Interviewer: What is the target?

Designer: A Chloroflexota protein annotated as thymidylate synthase, possibly just one domain of it. The site is an exposed strand, flanked by acidic residues and a leucine-rich helical patch.

Interviewer: The target sequence is: MNALSNNIGAPDITAQSIITATPNQVSSTLGEEAAILDPEQGEYYGLDEVGALIWNTIQQPATVAAICAVVMAEYDVEPAECEADVIALVSELHNAGLVEVK

The starting binder, a nanobody, is: QVQLVESGGGSVQAGGSLRLSCAASGSIFSFLVVGWFRQAPGKEREGVAALLIRSGITYYANSVKGRFTVSLDNAKNTVYLQMNSLKPEDTALYYCAAIENTRMARLGPEDFDYWGQGTQVTVSA

Modelled complex:
């Protein structure tokens, strides 16, 4: 049931998609990693440095393109690779119920 | 290919302390998270503590908060679980487990990639 309720009907995620963290998480950042607690599901998530940067960026609405720009400002990565990485992470976050995609 | 080896288990009286060690065969920085789990006879395996390797962010099960501390010794490539004020209820087989580097991981027992063989902790009344 849970997987069906998380992402059924969501559009494909593109560079123009607008990504925003949902409001009901508690998260902390120490150094460059991040942790997310979803208190409704009782689930913990860990994010590496790149994941944490993306997570911090989407605390305000941002397009995938804008997220990629932030990542490429900090990391030496090709644009197409960055976009694929960002879309993959955002898809995982969306499946976990942690972000909205518009 | 990556191996985790626990040590430091044993028998102790209630109120005592033990320190468990988890040594990794490769660099500890190949992991996002190292966690400690335990399983008592007839019970489900449960999470005890976890440490995000680079940041030092820690998590603890409510049953062990204030008594257990997880830490990393970079030079020895080893994660520790310091267990103080031990209770008979802490008796279990303790496992070290790790998640390899990834952007995001859920931190449940099903999400850990590598597991040690376990070390027994027995706490007598």
């Amino acid at each position: 049931m849970n997987a069906l309720s998380n992402n059924i009907g969501a559009p494909d995620i593109t560079a123009q998609s607008i990504i925003t963290a949902t409001p009901n998480q508690v998260s902390s950042t120490l150094g460059e990693e991040a942790a997310i607690l979803d208190p409704e599901q009782g689930e913990y998530y860990g994010l590496d440095e790149v994941g944490a940067l993306i997570w911090n960026t989407i605390q305000q609405p941002a397009t995938v393109a804008a997220i990629c720009a932030v990542v490429m400002a900090e990391y030496d990565v090709e644009p197409a690779e960055c976009e694929a990485d960002v879309i993959a992470l955002v898809s995982e976050l969306h499946n976990a119920g942690l972000v909205e995609v518009k | 290919q990556v191996q985790l080896v626990e040590s430091g288990g044993g028998s102790v009286q209630a109120g005592g302390s033990l320190r468990l060690s988890c040594a990794a065969s490769g660099s500890i920085f190949s992991f996002l998270v190292v966690g400690w789990f335990r399983q008592a006879p007839g019970k489900e395996r449960e999470g005890v503590a976890a440490l995000l390797i680079r940041s030092g962010i820690t998590y603890y099960a409510n049953s062990v908060k204030g008594r257990f501390t997880v830490s990393l010794d970079n030079a020895k490539n080893t994660v520790y679980l310091q267990m103080n004020s031990l209770k008979p209820e802490d008796t279990a087989l303790y496992y070290c487990a790790a998640i390899e580097n990834t952007r995001m991981a859920r931190l449940g027992p099903e999400d850990f990639d590598y597991w040690g063989q376990g070390t027994q902790v027995t706490v007598s009344a």

How do they meet?

Designer: These structures and outcomes all come from models, without experimental testing. With each chain numbered sequentially, the binder's CDR3 loop forms backbone hydrogen bonds with target Tyr44, Gly46 and Asp48, and reaches the helix bearing Leu89 and Leu93. Its CDR2 lies against target Leu30, Glu33 and Ala34, while its CDR1 touches Asp48.

Interviewer: What does the binder swap p.Met104Phe do?

Designer: Predicted affinity rises, and this becomes the working design. Met104, in CDR3, sits among target Tyr45, Leu47, Leu89, Glu92 and Leu93. Phenylalanine keeps those neighbours and reaches Leu98, so its broad ring probably fills this largely hydrophobic pocket better. Nearby, binder Arg103 gains contact with target Gly51 but loses a salt bridge to Asp85.

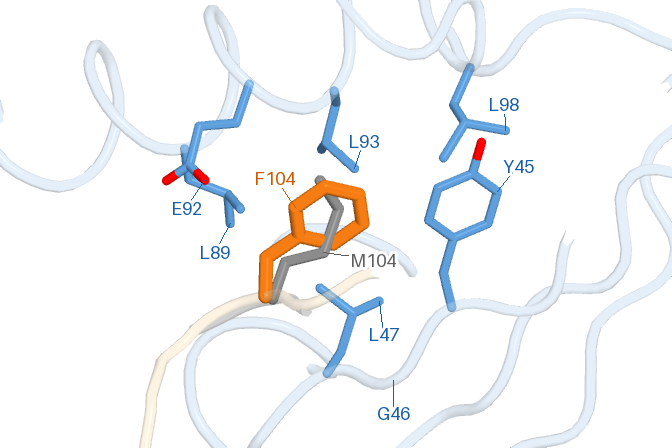
The p.Met104Phe swap near Tyr45, Leu47, Leu89, Leu93 and Leu98, with the old side chain gray, the new one orange and target residues blue. Each close-up shows one of several predicted models, with close polar atoms joined by dashes; the text follows the consensus of the predictions, so the two can differ.

Interviewer: And p.Ile57Val/p.Leu107Asn?

Designer: That is a far poorer predicted binder, so we keep the working design. Ile57, in CDR2, rests against target Leu30 and Ala34; Leu107, in CDR3, lies against Tyr44 and Tyr45. Shortening one and making the other polar could weaken both hydrophobic contacts, but the variant has no reliable placement to inspect.

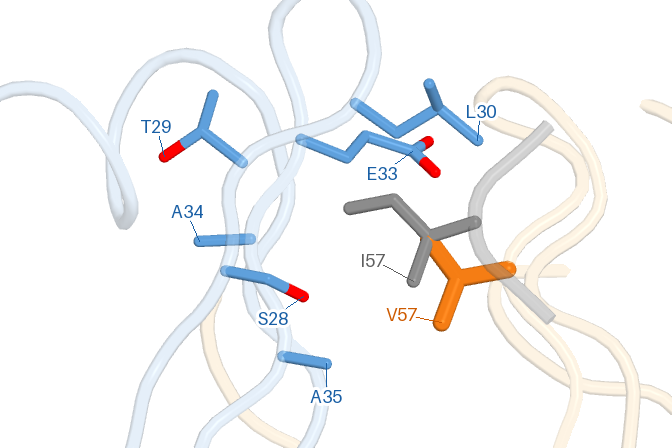
The p.Ile57Val swap beside target Leu30, Glu33 and Ala34.

Interviewer: What about p.Leu32Asp/p.Tyr59Trp?

Designer: It is predicted to bind much worse, and is dropped. Binder Leu32, in CDR1, touches target Asp48, where another negative charge could be repelled. Tyr59, in CDR2, meets target Ala35 and Tyr44, where tryptophan might be too bulky. With the binding arrangement uncertain, either could be responsible.

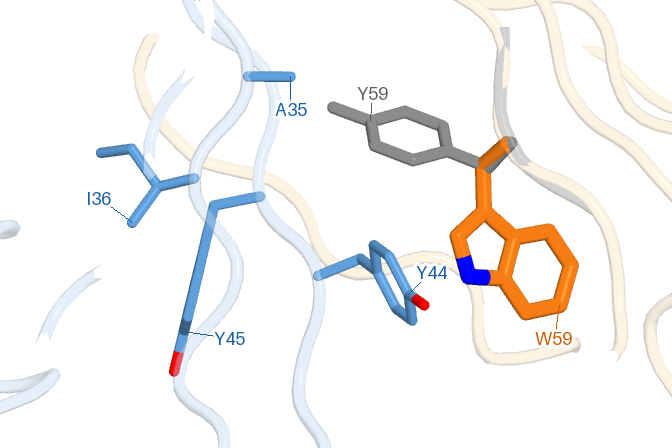
The p.Tyr59Trp swap near target Ala35 and Tyr44, with the variant overlaid on the earlier pose.

Interviewer: How does p.Leu32Asn fare?

Designer: Predicted affinity falls sharply, so leucine stays. Asparagine gives up the contact with target Asp48 and only grazes Glu33 and Gly46. Despite some new contacts elsewhere, binder Leu52 loses its contact with Glu33, and Ser55 loses its hydrogen bonds there. Leu32 may therefore help position CDR2.

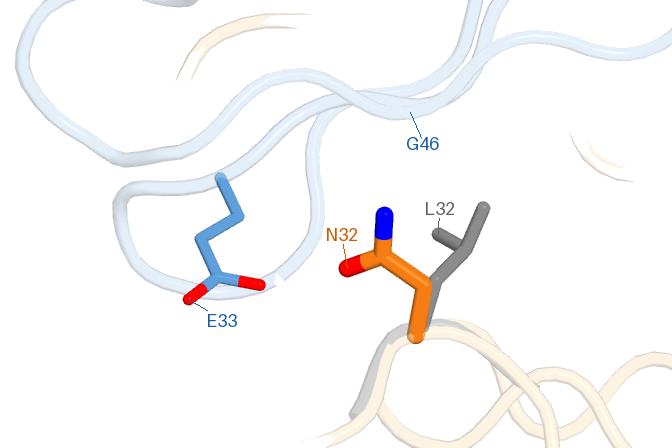
The p.Leu32Asn swap near target Glu33 and Gly46, with the old binder overlaid on the new pose.

Interviewer: What happens with p.Ala105Gly?

Designer: Predicted affinity is far lower, and we retain alanine. Its backbone, in CDR3, hydrogen-bonds to that of target Gly46. Glycine could make the same bond, yet the model finds no dependable arrangement. Removing the methyl group may leave the loop too flexible to pair with the strand.

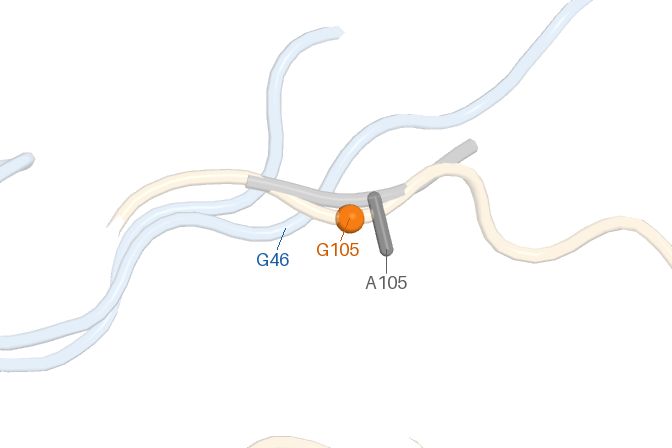
The p.Ala105Gly swap opposite target Gly46.

Interviewer: And p.Leu32Ile?

Designer: It scores below the working design in predicted affinity and is set aside. Isoleucine touches target Gly46 and Leu47 instead of Asp48, while binder Ile57 loses contact with Ala34. Since isoleucine is similarly hydrophobic but branches nearer the backbone, shape seems to matter here too.

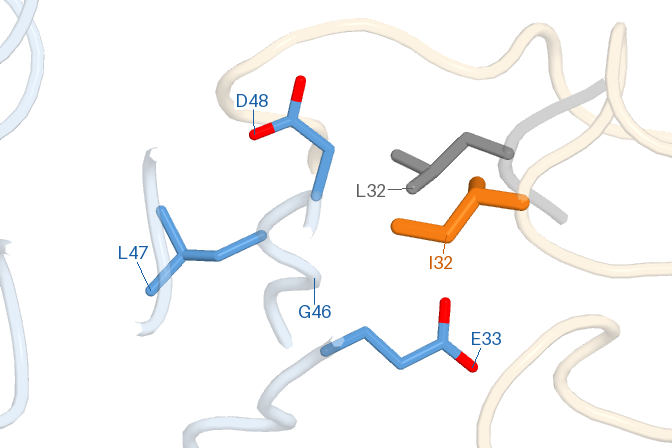
The p.Leu32Ile swap near target Gly46, Leu47 and Asp48.

Interviewer: What comes of p.Ile57Leu/p.Thr102His/p.Arg106Phe?

Designer: Predicted affinity falls steeply, and none is kept. These swaps reshape the binder's contact with target Leu30 and Ala34, enlarge a CDR3 residue that only brushes Asp48, and remove the charge that pairs with Glu43. Losing that salt bridge could hurt, but the variant cannot be placed reliably and the effects are inseparable.

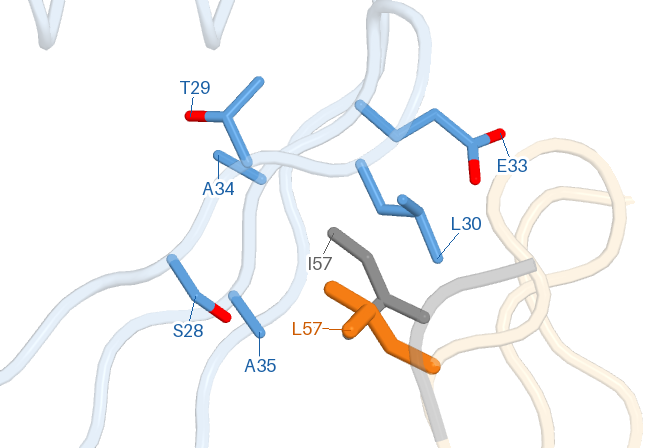
The p.Ile57Leu swap beside target Leu30, Glu33 and Ala34.

Interviewer: How about p.Tyr59Val/p.Leu107Met?

Designer: This is a better predicted binder, and both swaps enter the working design. Val59 still touches target Tyr44 but, unlike tyrosine, misses Ala35. Met107 preserves leucine's backbone bond to Tyr44 and its contacts with Tyr44 and Tyr45. Flexible methionine beside a smaller neighbour might fit those rings more comfortably, though the contacts don't explain the gain.

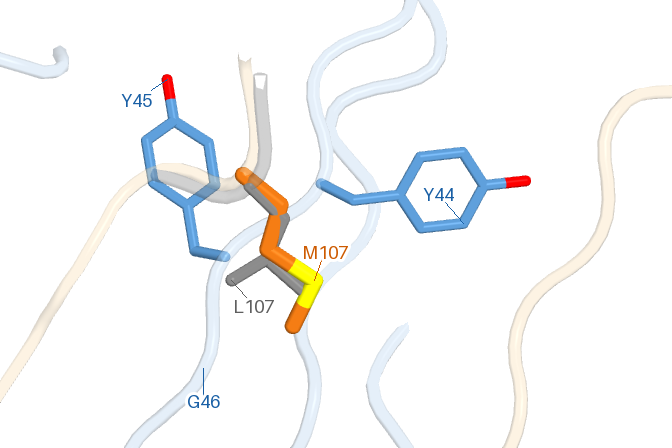
The p.Leu107Met swap beside target Tyr44, Tyr45 and Gly46.

Interviewer: What does p.Leu52Phe/p.Phe104Tyr/p.Ala105Ser do?

Designer: It is predicted to bind far worse, so we discard it. In CDR2, Phe52 extends beyond leucine's contact with target Glu33 to Ala34, Ala35 and Gly46, while binder Arg54 loses its hold on Glu33. Tyr104 brings a hydroxyl into the hydrophobic pocket and loses target Leu98. Ser105 keeps the backbone bond to Gly46. Crowding or poorly accommodated polar groups could be responsible.

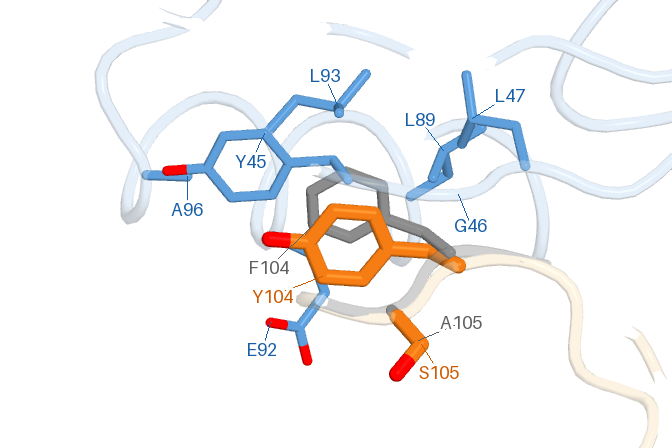
The p.Phe104Tyr/p.Ala105Ser swaps near target Tyr45, Gly46, Leu47, Leu89 and Leu93.

Interviewer: And p.Gly56Arg?

Designer: Predicted affinity is essentially unchanged, so glycine remains. This CDR2 residue only skims target Leu30, and arginine finds no consistent partner. A positive charge seems to offer little without a contact, even on an acidic target.

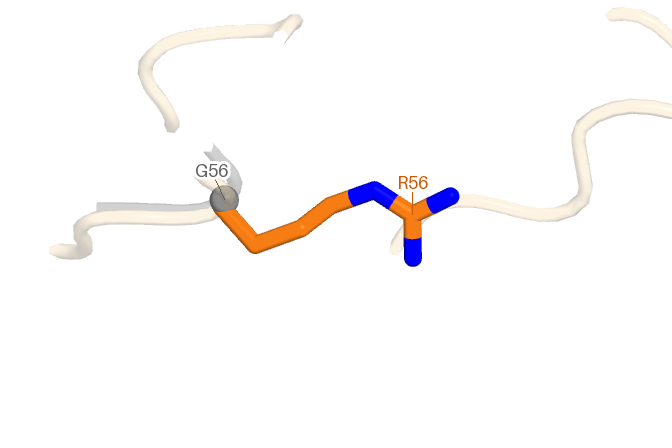
The p.Gly56Arg swap, with no target residue close enough to be drawn.

Interviewer: What about p.Arg54Lys/p.Ser55Trp?

Designer: Predicted affinity is much lower, and the working design stands. Both original CDR2 residues hydrogen-bond to target Glu33, and Ser55 also touches Leu30. Lysine preserves the charge, but tryptophan replaces a small hydroxyl-bearing side chain with a large ring system. That could disrupt the bonding, though no trustworthy pose emerges to show it.

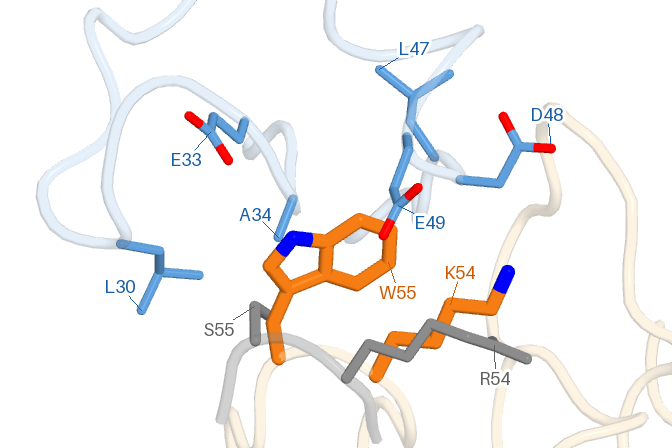
The p.Arg54Lys/p.Ser55Trp swaps near target Leu30, Glu33 and Glu49.

Interviewer: How does p.Leu52Gln/p.Ser55Trp fare?

Designer: It scores far below the working design in predicted affinity, and neither swap stays. Glutamine makes the binder's Leu52 contact with target Glu33 polar, while tryptophan removes the serine hydroxyl. The placement is again uncertain. Trp55 is common to this step and the previous one, making it a suspect, but it never appears alone.

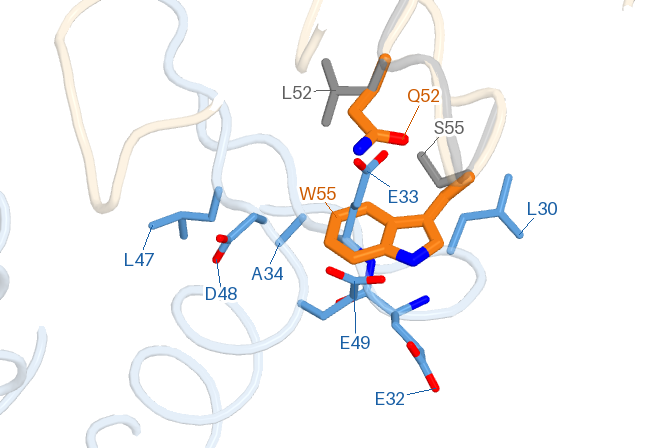
The p.Leu52Gln/p.Ser55Trp swaps near target Leu30, Glu33 and Ala34, with the variant overlaid on the earlier pose.

Interviewer: What happens with p.Ile53Trp/p.Asn101His/p.Gly108Gln?

Designer: Predicted affinity is higher, and all three join the working design. In CDR3, Asn101 and Gly108 have no persistent target contacts, whereas His101 hydrogen-bonds to target Asp48 and Gln108 to Glu43. Both can donate hydrogen bonds to carboxylates, which plausibly helps. Trp53, in CDR2, merely brushes Glu33, as isoleucine does, and binder Leu52 gains contact with Ala34. No single swap can take the credit.

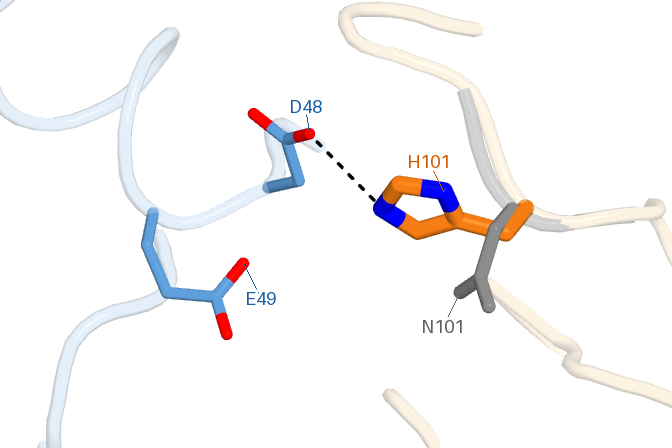
The p.Asn101His swap near target Asp48 and Glu49.

Interviewer: And p.Ile57Met/p.Arg103Pro?

Designer: Predicted affinity holds about level, so the working design is unchanged. Met57 adds target Ser28, Thr29 and Ala35 to isoleucine's contacts with Leu30 and Ala34. In CDR3, Pro103 loses arginine's salt bridge to Asp48 and its contacts with Val50, Gly51 and Leu89, but preserves the backbone bond to Asp48. A gain might be offsetting a loss, or both might matter little.

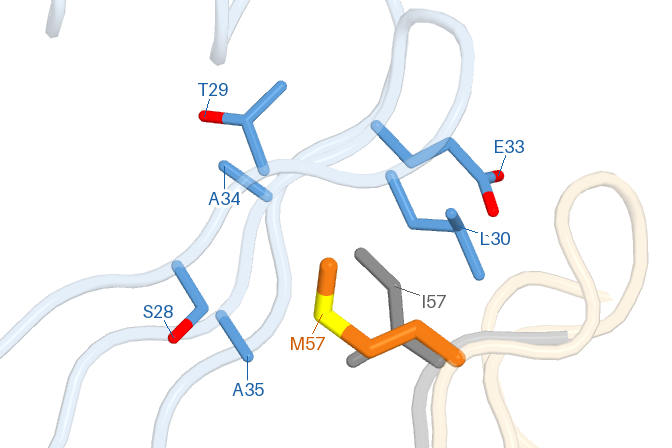
The p.Ile57Met swap near target Ser28, Thr29, Leu30, Ala34 and Ala35.

Interviewer: What does p.Ile57Met do alone?

Designer: It is predicted to bind about equally well, and isoleucine stays. Methionine makes the same wider contacts without a clear benefit. That suggests proline costs little in the previous step, and that the backbone at binder position 103 may matter more than the side chain.

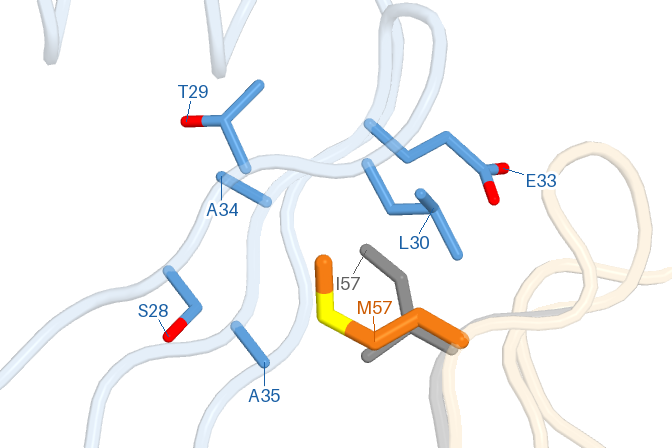
The p.Ile57Met swap on its own, beside target Ser28, Thr29, Leu30, Ala34 and Ala35.

Interviewer: How about p.Arg54Lys/p.Ser55Tyr/p.Arg103Val?

Designer: That is a much poorer predicted binder, and we leave it behind. Binder Arg54 now forms a salt bridge with target Glu49, Ser55 bonds to Glu33, and Arg103 pairs with Asp48. The variant has no convincing pose. Given the tolerance for proline, losing the charge at 103 seems an insufficient explanation. An aromatic at 55 is again suspect, although lysine or valine could contribute.

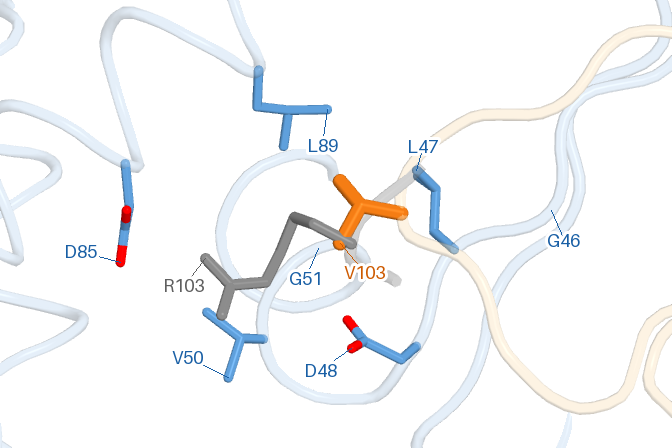
The p.Arg103Val swap near target Asp48, Val50, Gly51 and Leu89.

Interviewer: And p.Leu32Val/p.Phe104Leu?

Designer: Predicted affinity falls a long way, so neither is adopted. Leu32 rests against target Gly46 and Asp48, whereas valine only grazes Glu33 and Asp48. Leu104 loses phenylalanine's contacts with target Leu89, Ala96 and Leu98. Binder His101 also loses Asp48, and Met107 loses Tyr45, although Arg103 regains its salt bridge to Asp85. The smaller side chains probably underfill their sites, but their shares are unknown.

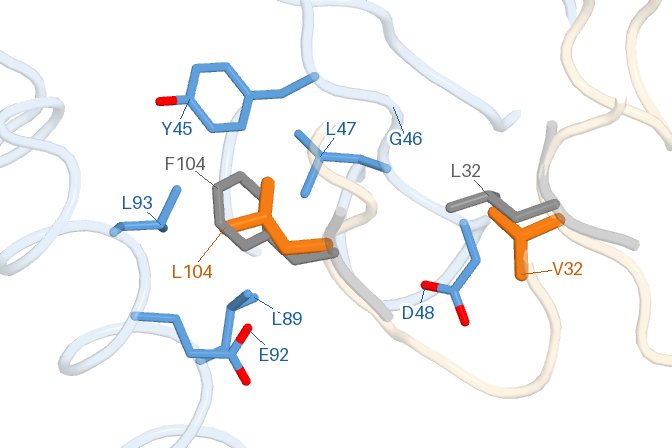
The p.Leu32Val/p.Phe104Leu swaps near target Gly46, Leu47, Asp48, Leu89 and Leu93.

Interviewer: Which design comes out best overall?

Designer: The one carrying p.Ile53Trp/p.Tyr59Val/p.Asn101His/p.Met104Phe/p.Leu107Met/p.Gly108Gln. It is a far better predicted binder than the start, with a confidently modelled interface.

Its sequence is: QVQLVESGGGSVQAGGSLRLSCAASGSIFSFLVVGWFRQAPGKEREGVAALLWRSGITVYANSVKGRFTVSLDNAKNTVYLQMNSLKPEDTALYYCAAIEHTRFARMQPEDFDYWGQGTQVTVSA

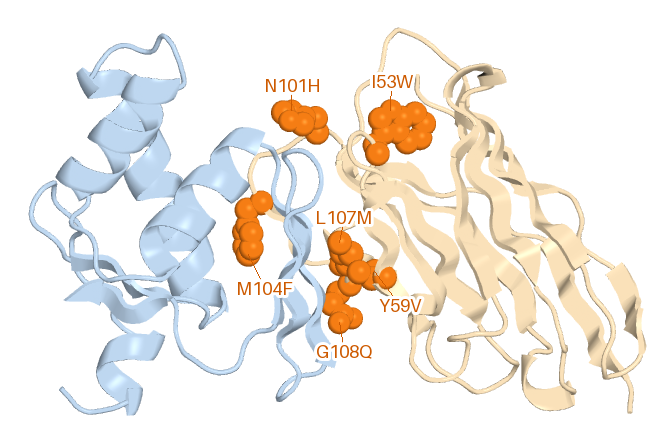
The whole final complex, with the target pale blue, the binder pale orange and side chains that differ from the start as orange spheres.

Interviewer: What does this target want from a binder?

Designer: The predictions favor a CDR3 whose backbone at 103, 105 and 107 pairs with target Asp48, Gly46 and Tyr44. Along that loop, they favor alanine at 105, phenylalanine at 104 to fill the leucine-rich pocket, and a hydrophobic side chain at 107 against the tyrosines. Hydrogen-bond donors at 101 and 108 appear to suit target Asp48 and Glu43, while Met107 works alongside a small Val59, though the evidence for these comes from combined swaps.

Outside CDR3, the predictions favor keeping binder Leu32 beside target Gly46 and Asp48, a small Ser55 bonding to Glu33, and isoleucine or methionine at 57 against Leu30 and Ala34. They argue against glycine at 105 and asparagine or isoleucine at 32, and less directly against aromatics at 55 and tyrosine or leucine at 104. Extra contacts at 57 or an unpartnered charge at 56 bring no clear predicted gain.